# Reading an Aromatic Strand Surface with a Three-Helix Binder

A strand surface rich in aromatic side chains is an inviting but awkward place to bind. The rings offer broad greasy faces, yet they carry polar atoms too, and the strands between them expose backbone that can form hydrogen bonds. Charged residues sit nearby. A binder has to cover the rings closely without burying polar groups that are left unpaired.

The target here is a serine/threonine protein kinase from an unclassified Streptomyces, and the sequence shown may be just one domain of it. The binder is a 67-residue minibinder with three helices. Every structure and every effect on binding described below comes from a structure prediction model's own scoring of the interface; none was measured.

Target sequence: MRLRRPASTAAAAVAIAAATALAASPAHAAEQWITFSYESPSGGWGYSTVTTGTSLKQLTCDQGTPDGLRTVSHLTMPNGNVHTLHASQGSGKCIDGSYSPMRGTYTLRVCLRNGAYGTDRHCDQNTFQY

Starting binder sequence: VSNESIFEILVELMDVALKYAKSEEQIKKVAKLIKEVSRKLYNASPEEREKLIDELVEEIEKIIEEQ

Predicted structure:
Amino acid sequence: MRLRRPASTAAAAVAIAAATALAASPAHAAEQWITFSYESPSGGWGYSTVTTGTSLKQLTCDQGTPDGLRTVSHLTMPNGNVHTLHASQGSGKCIDGSYSPMRGTYTLRVCLRNGAYGTDRHCDQNTFQY
Amino acid sequence: VSNESIFEILVELMDVALKYAKSEEQIKKVAKLIKEVSRKLYNASPEEREKLIDELVEEIEKIIEEQ
Repeated sequence: MRLRRPASTAAAAVAIAAATALAASPAHAAEQWITFSYESPSGGWGYSTVTTGTSLKQLTCDQGTPDGLRTVSHLTMPNGNVHTLHASQGSGKCIDGSYSPMRGTYTLRVCLRNGAYGTDRHCDQNTFQY
Repeated sequence: VSNESIFEILVELMDVALKYAKSEEQIKKVAKLIKEVSRKLYNASPEEREKLIDELVEEIEKIIEEQ
């Protein structure tokens, strides 16, 4: 990987973040989808991924400045079942689940929430086929 | 194992975008790019991954440095 000559502090930060990439070729058609939830340009945020393979893995992580919000992901399966994960153990902490894959349309939705029973906020989603 | 390293890079890029973006529109554009590239990176060869990451970095820099 080559670093580009940055034009500003933001460009330098982006270039530095990318410089650590090291990867081996994947074995087979594993795919990953990611969805983010964030509270404006500054503040807490989180993300969730779905990775395909022998099983379907849902990962949900809380990130960013601690603000009392947790990251909540909702994975809607093709049959309509919804798997909900709460990343509530602090910034940089994750939770996962694994499921039998099925063919069809999935929706991975990620939100921030104040407490387990709060309202979902700053939601975004990624809809994909498997 | 190494797939988790790709993922960490994407999270770092999002974190940088959140720190340096000037508007929600810029953040939305970066998040969309990362979502699209993430699927491609998982199946890519090492050479293709380097190219995709270089292109992603260049596009993010462009987005953040626009008004």

In the starting model, helices 1 and 2 cover the target's strands, including Phe36, Tyr38 and Trp45, while helix 3 lies along target residues such as Ser8, Ala11 and Val14. Each variant below is built on the template, meaning the best design so far. The starting design is the first template.

## The helix 3 edge and the middle of helix 1

The first variant combines S2L, in the binder's leading loop, with E65R, near the end of helix 3. Ser2 only grazes the target's Ala23 and Ala24, while Glu65 hydrogen-bonds to Ser8. The pair is classified as affinity-neutral by prediction, so the template stays. Leu2 finds no steady partner, and Arg65 gives up the hydrogen bond for slight contact with Ala7. This edge probably contributes little.

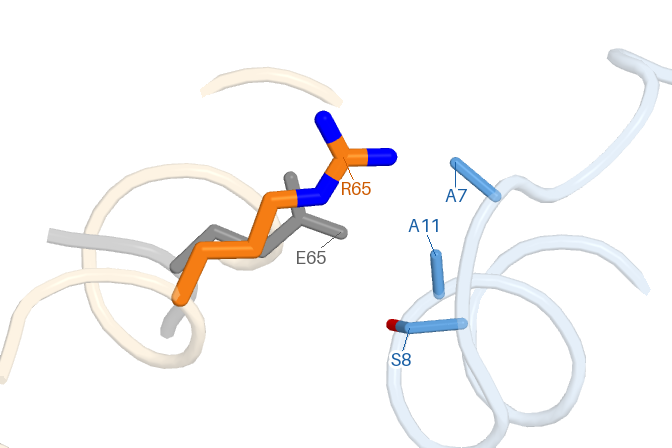
E65R on the binder with target residues Ala7, Ser8 and Ala11; the old side chain is gray, the new one orange and the target blue. Only one of the repeated predictions is pictured each time, with dashes for its possible hydrogen bonds; the discussion ignores those that don't recur across predictions.

Next comes L18V, in helix 1. Leu18 packs on the target's Tyr38 and Trp45. With the template as reference, predicted affinity following L18V increases by a large margin, and this variant becomes the template. Val18 keeps Trp45 and adds Ser42, with a backbone-to-backbone hydrogen bond there. Lys19's backbone also bonds to Ser42, and Glu24 and Lys28 now pack on Tyr38. The smaller side chain may let the helix sit closer to the strand.

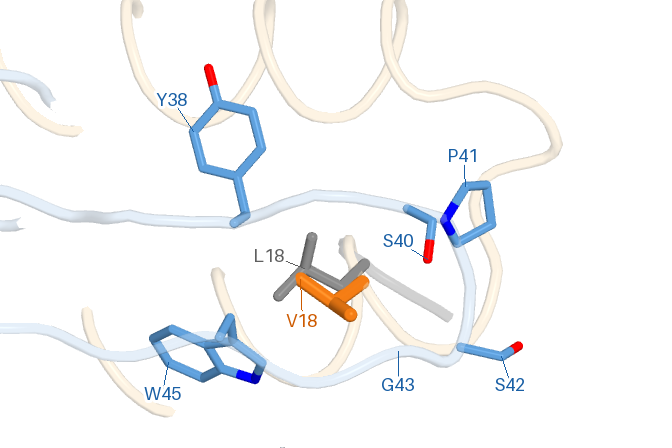
L18V beside target residues Tyr38, Ser40, Pro41, Ser42, Gly43 and Trp45.

The following variant joins F7L, early in helix 1, to A21G, in the loop after that helix. Phe7 packs on the target's Gln32, Trp33 and Ile34; Ala21 just brushes Pro41. The computed annotation for F7L with A21G is affinity-enhancing, and the pair is carried forward. Leu7 now packs on Thr49, Gly21 touches Pro41 as lightly as before, and Val11 gains Trp45. Other contacts are lost, including those of Lys28 and Ala31 with Tyr38, so the contacts don't explain the gain or say which change matters.

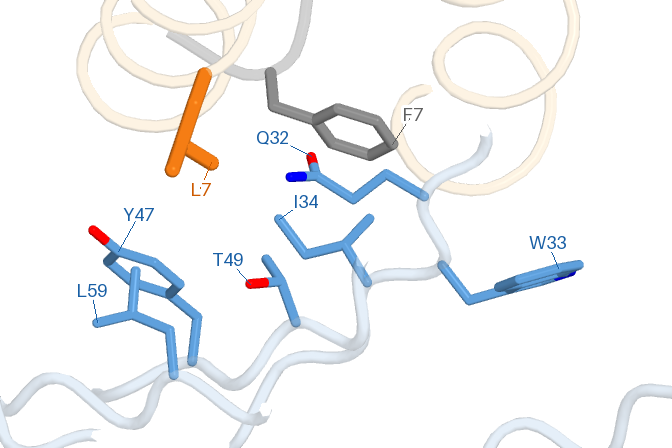
F7L with target residues Gln32, Trp33, Ile34, Tyr47, Thr49 and Leu59.

V18Y returns to the middle of helix 1, where Val18 packs on Ser42 and Trp45 and shares a backbone hydrogen bond with Ser42. The mutant is classified as strongly affinity-reducing in the model, and the template stays. Yet Tyr18 touches more of the target: it packs on Tyr38, Ser40, Pro41, Gly43 and Trp45, and its side chain bonds to the backbone of Glu39, Ser40, Gly43 and Gly44. The Ser42 bond is gone, as is one from Asp15 to Trp45. The ring may simply be too large for a close fit here.

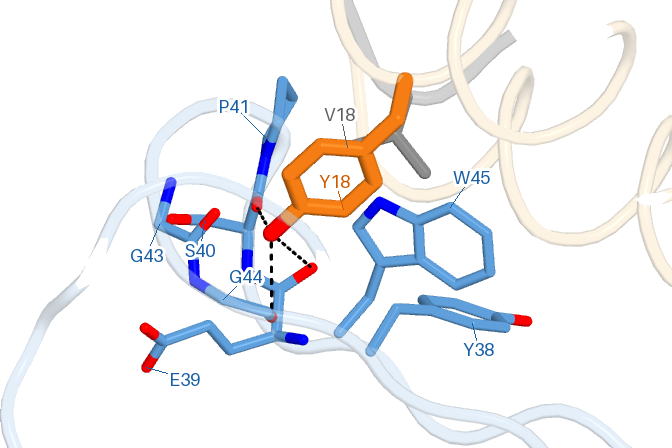
V18Y beside target residues Tyr38, Glu39, Ser40, Pro41, Gly43, Gly44 and Trp45.

## Helix 3 and the Phe36–Tyr38–Trp45 cluster

E61I swaps a charged residue on helix 3 for a greasy one. Glu61 makes only slight contact with the target's Ala11. Relative to the template, predicted affinity following E61I is maintained, so the change is not kept. Ile61 packs on Ala11 and Val14, as suits a nonpolar side chain, but this extra packing seems to be worth little.

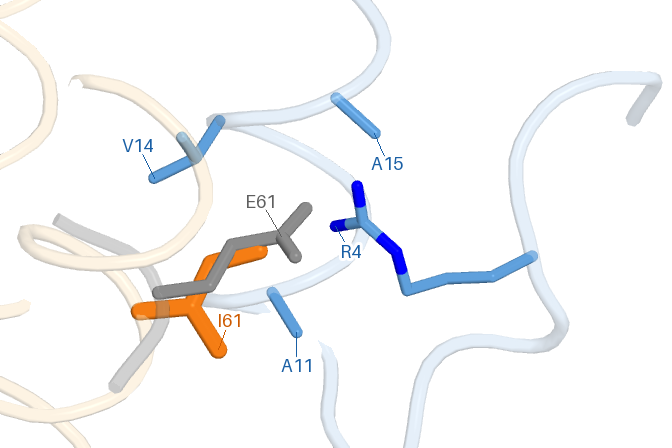
E61I with target residues Arg4, Ala11, Val14 and Ala15.

M14A trims a helix 1 side chain that packs on three target rings: Phe36, Tyr38 and Trp45. The annotation for M14A is affinity-reducing, with a large predicted loss, and the template is unchanged. The model no longer settles on a placement it trusts, so no new contacts can be read. Alanine is probably too small to fill the space between the rings.

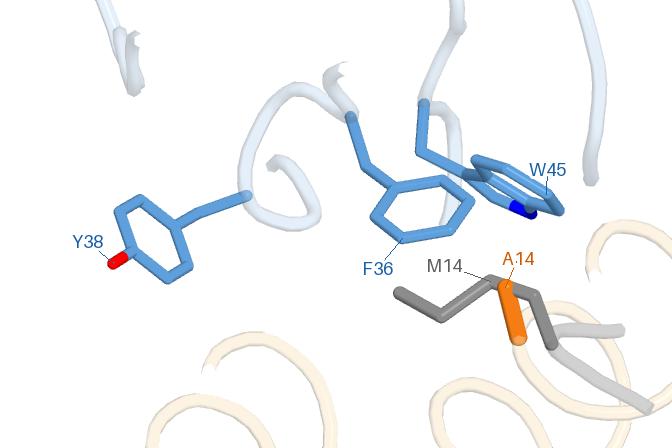
M14A at target residues Phe36, Tyr38 and Trp45.

I27V, in helix 2, shortens a side chain that packs on the target's Tyr38 and Pro41. The mutant is classified as affinity-neutral in the computation, and the template stays. Val27 packs on the same two residues, so the lost carbon is apparently not needed.

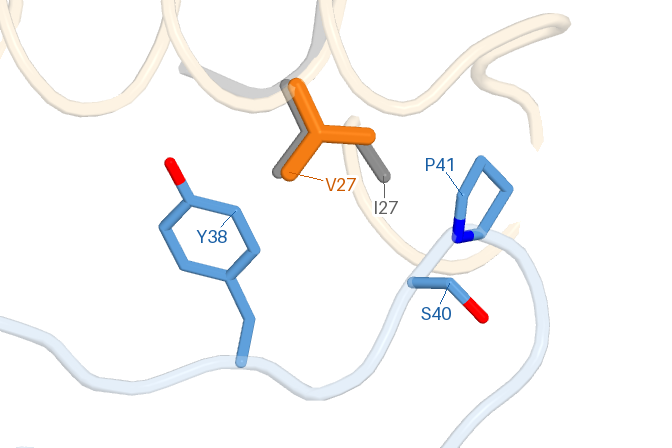
I27V with target residues Tyr38, Ser40 and Pro41.

I64V makes the same trim on helix 3, where Ile64 has no steady contact with the target. Predicted affinity following I64V is maintained against the template, which remains in place. Val64 just grazes Ala10, and a position this far from the action has little to lose.

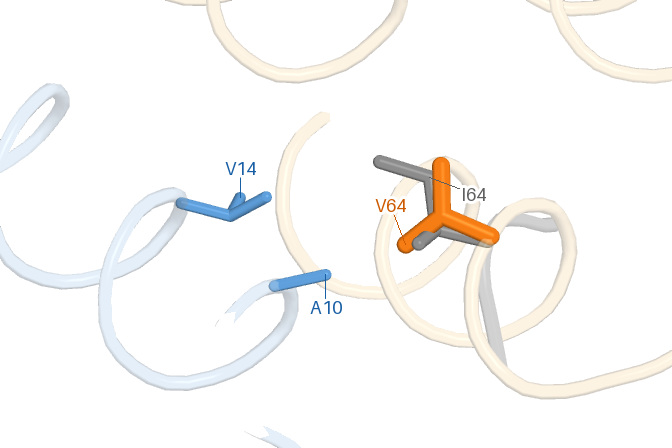
I64V near target residues Ala10 and Val14.

The next variant places tyrosines at two positions, V1Y and E61Y. Val1 has no steady contact, and Glu61 only brushes the target's Ala11. The modelled annotation for the pair is affinity-neutral, and it is not carried forward. The pose shifts, but neither tyrosine holds on to the target, which fits the flat result.

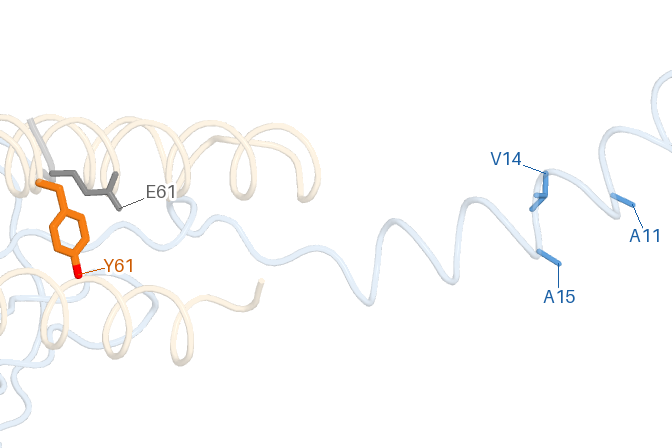
E61Y with target residues Ala11, Val14 and Ala15.

## Helix 2 over Trp33

R39P puts a proline into helix 2. Arg39 packs on the target's Trp33 and its side chain hydrogen-bonds to the backbone of Gln32. The mutant is classified as affinity-enhancing by prediction, and it becomes the template. Pro39 keeps Trp33 but not the bond; Ser38's side chain now bonds to the Gln32 backbone instead. Ala31 gains Phe36, and Lys35 gains Asn126. An uncharged, compact ring may suit the face of a tryptophan better than a long charged chain.

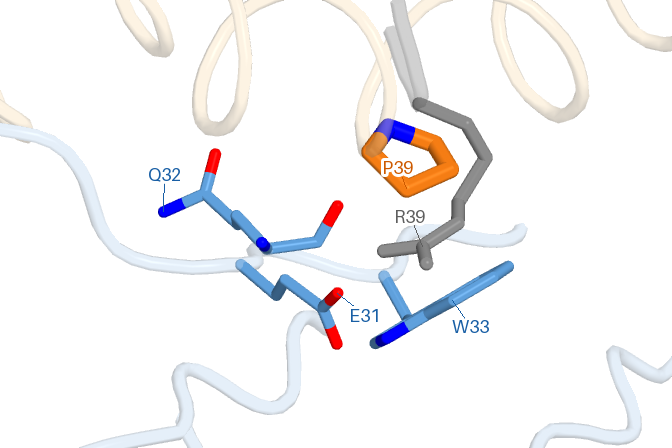
R39P with target residues Glu31, Gln32 and Trp33.

Three changes come together next: D15L in helix 1, S38P in helix 2 and E65D in helix 3. Asp15 packs on and hydrogen-bonds to the target's Trp45, Ser38 bonds to the Gln32 backbone, and Glu65 bonds to Ser8 and to the backbone of Ala11. Predicted affinity following this trio decreases greatly against the template, which stays. Leu15 and Pro38 still pack on Trp45 and Gln32, but both lose their hydrogen bonds, and Asp65 keeps only Ser8. Lost polar pairing is a plausible cause, though the blame can't be divided.

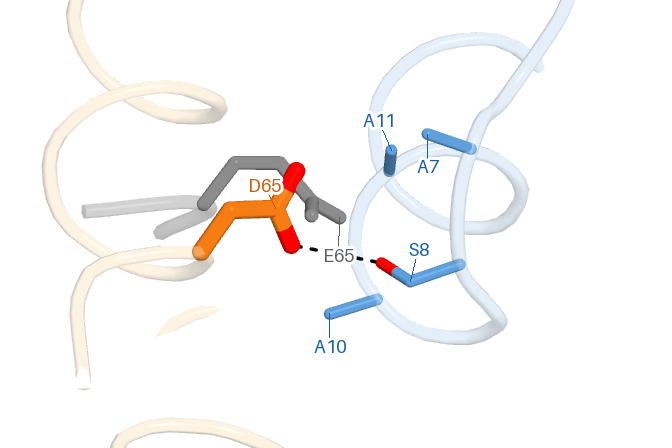
E65D beside target residues Ala7, Ser8, Ala10 and Ala11.

M14Q revisits the residue that packs on Phe36, Tyr38 and Trp45, this time with a side chain of similar length but polar. The annotation for M14Q is affinity-reducing in the model, and the template stays. Gln14 still packs on Phe36 and Trp45 but loses Tyr38. A polar amide is probably a poorer match for these rings than methionine.

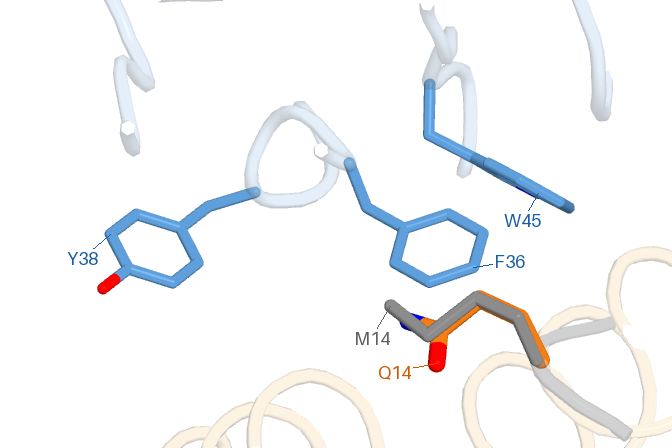
M14Q at target residues Phe36, Tyr38 and Trp45.

## The Glu31 corner and the Tyr38 rim

N43R, near the end of helix 2, replaces a residue that lightly touches the target's Ala29 and Glu31. On its own, the mutant is classified as affinity-neutral by prediction, so it is not kept. Arg43 packs on Glu31 and forms a salt bridge with it, a natural pairing of opposite charges. Lys19's backbone bond to Ser42 disappears, which may offset the gain.

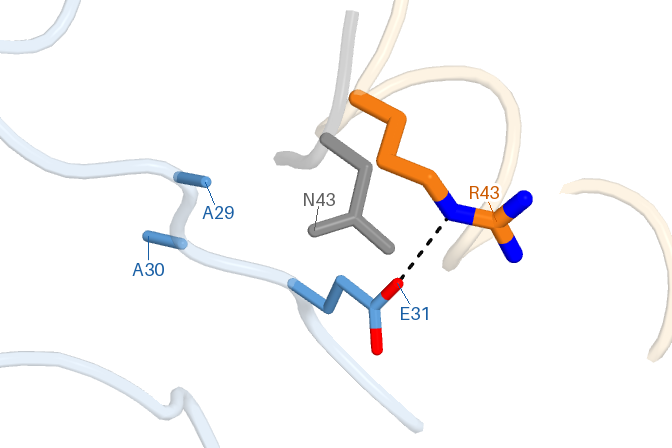
N43R with target residues Ala29, Ala30 and Glu31.

M14F tries an aromatic ring where Met14 packs on Phe36, Tyr38 and Trp45. Predicted affinity following M14F is maintained relative to the template, which stays. Phe14 packs on the same three residues, so a bulky nonpolar ring appears to fill the site about as well. Some neighboring contacts go, among them Asp15's hydrogen bond to Trp45.

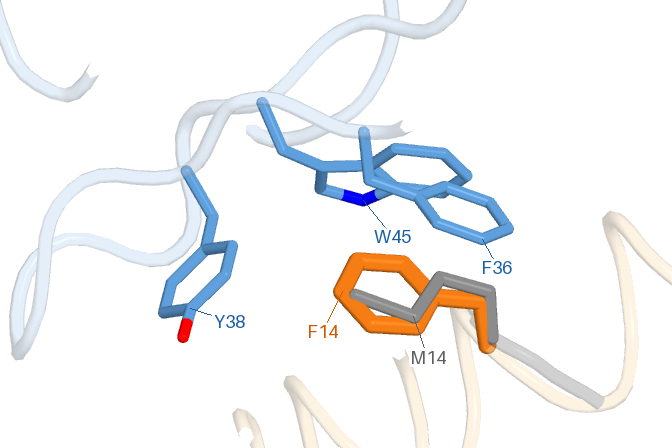
M14F at target residues Phe36, Tyr38 and Trp45.

Another trio, all in helix 2, combines K28D, S38A and N43R. Lys28 only skims the target's Tyr38, Ser38 bonds to the Gln32 backbone, and Asn43 lightly touches Ala29 and Glu31. The computed annotation for the three together is affinity-enhancing, and they are carried forward. Asp28 packs on and hydrogen-bonds to Tyr38, Arg43 forms its salt bridge with Glu31, and Ala38 keeps only slight contact. The pose also shifts. Since N43R alone is predicted to be neutral, the gain likely needs at least one of its partners, perhaps through the new bond to Tyr38.

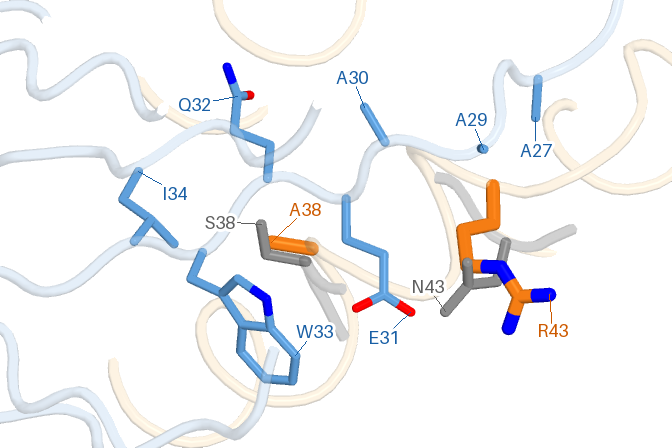
S38A and N43R with target residues Ala27, Ala29, Ala30, Glu31, Gln32, Trp33 and Ile34.

The next variant carries D15V, P39R and R43K. Asp15 packs on and bonds to the target's Trp45, Pro39 packs on Glu31 and Trp33, and Arg43 is paired with Glu31. This mutant is classified as strongly affinity-reducing in the prediction, and the template stays. Val15 keeps the packing but not the bond, Arg39 keeps only Trp33, and Lys43 barely reaches Glu31. The pose moves as well. Weaker polar pairing may contribute, but no single change can be held responsible.

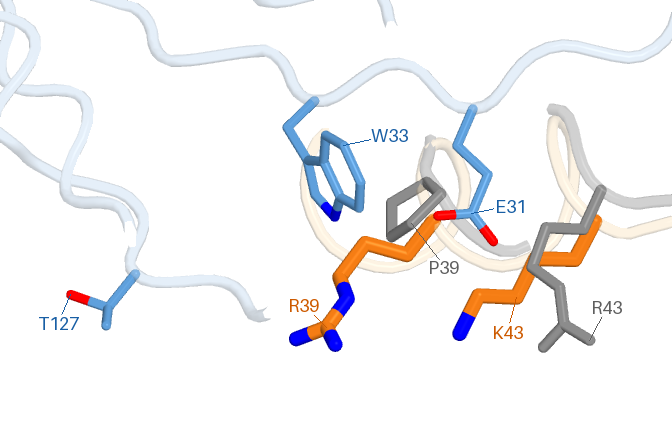
P39R and R43K near target residues Glu31, Trp33 and Thr127, with the old binder laid onto the new pose.

## Along the strands, from Trp45 to Thr51

L7A, D28S and R49M span all three helices. Leu7 packs on the target's Tyr47 and Thr49, Asp28 packs on and bonds to Tyr38, and Arg49 has no steady contact. Against the template, predicted affinity following these changes decreases greatly, and they are dropped. Ala7 hardly reaches Gln32, and Ser28 bonds to Tyr38 only through its backbone, while Met49 gains Leu22. The pose shifts too. Lost greasy contact at position 7 is one likely factor among several.

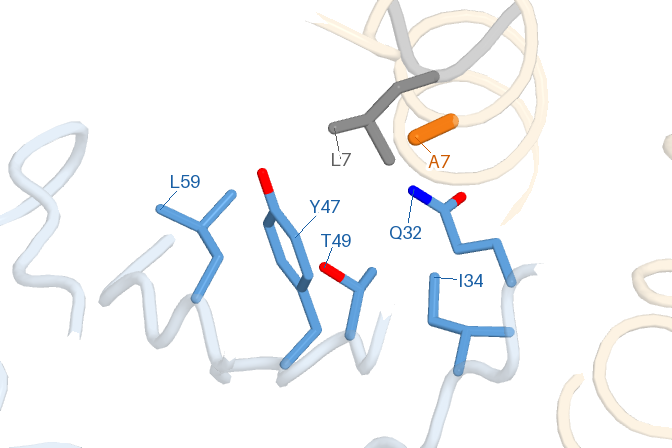
L7A with target residues Gln32, Ile34, Tyr47, Thr49 and Leu59.

Next, V11A and E12Q in helix 1 are joined by I34V in helix 2. Val11 packs on the target's Trp45 and Tyr47, Glu12 touches nothing steadily, and Ile34 packs on Phe36. The modelled annotation for this trio is affinity-reducing, and the template stays. Ala11 merely skims its two rings, Gln12 remains without a partner, and Val34 still packs on Phe36. The shrunken side chain at position 11 is a reasonable suspect, but the pose shifts and the changes were not separated.

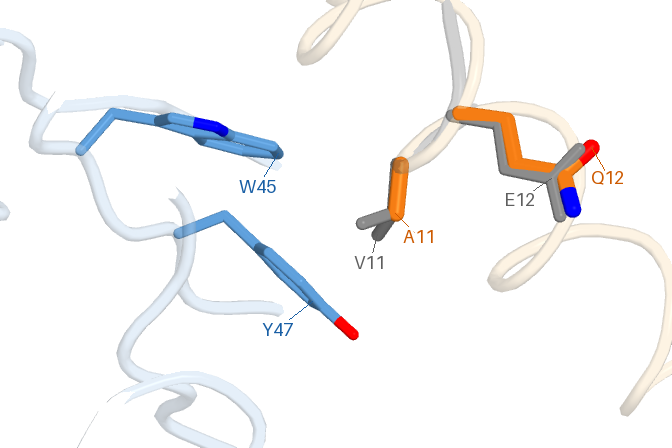
V11A and E12Q near target residues Trp45 and Tyr47, with the old binder laid onto the new pose.

Y42F removes one hydroxyl group from helix 2. Tyr42 packs on the target's Ala30, Glu31, Gln32 and Thr51. The mutant is classified as affinity-reducing by prediction, and it is not kept. Phe42 holds Glu31 and Gln32 but loses Ala30 and Thr51. The smaller reach of phenylalanine may account for this.

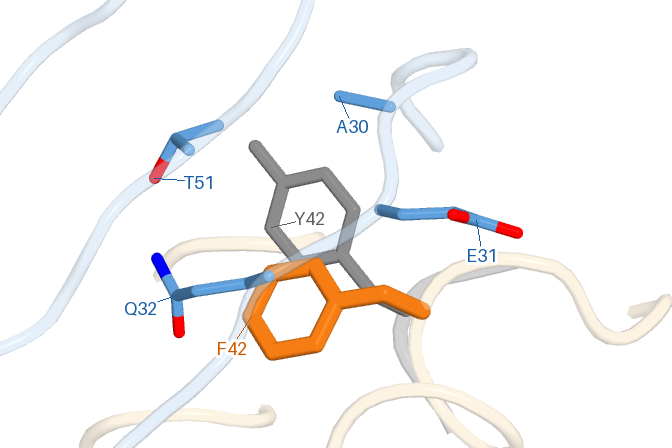
Y42F with target residues Ala30, Glu31, Gln32 and Thr51.

## The best design

No later variant displaces the one that introduced K28D, S38A and N43R, so it is the overall best. It also carries L18V, F7L, A21G and R39P, and its predicted affinity is far above that of the starting design.

Final binder sequence: VSNESILEILVELMDVAVKYGKSEEQIDKVAKLIKEVAPKLYRASPEEREKLIDELVEEIEKIIEEQ

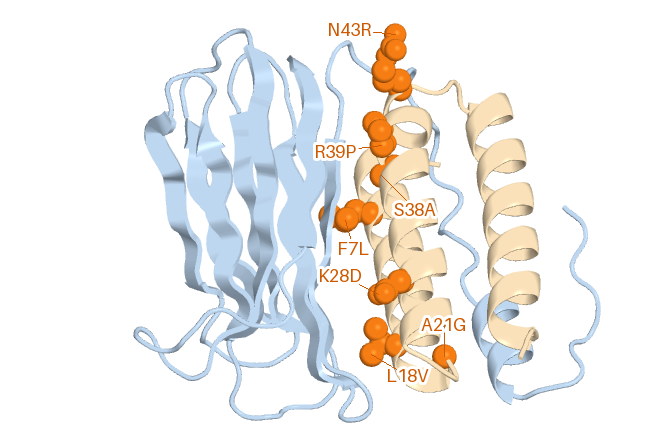
The whole final complex, with the target in pale blue, the binder in pale orange and the side chains that differ from the start as orange spheres.

## What this target wants from a binder

The predictions favor a helix 1 that fits closely over the target's aromatic strands. Position 14 needs a large nonpolar side chain to cover Phe36 and Trp45: methionine and phenylalanine score alike, while glutamine does worse and alanine far worse. Position 18 favors compact valine over both leucine and tyrosine, a reminder that more contacts need not mean a better predicted fit. Leucine at 7 and valine at 11 look worth keeping, and trimming either to alanine is best avoided, though those losses came in combinations. The same doubt applies to Asp15, which bonds to Trp45 and was replaced only in variants that fared far worse.

On helix 2, the predictions favor proline at 39 against Trp33 and tyrosine rather than phenylalanine at 42. Aspartate at 28, facing Tyr38, and arginine at 43, facing Glu31, belong to the best design, but arginine alone is neutral and aspartate was never tested alone. Lys35, which pairs with Asp124 in the final model, was never changed; its opposite charge is a sensible reason to keep it.

Elsewhere there is more freedom. Valine serves as well as isoleucine at 27, and the single changes at 61 and 64 on helix 3 make little predicted difference. Effort is better spent on a close nonpolar fit over the rings, with polar side chains placed where the target can answer them.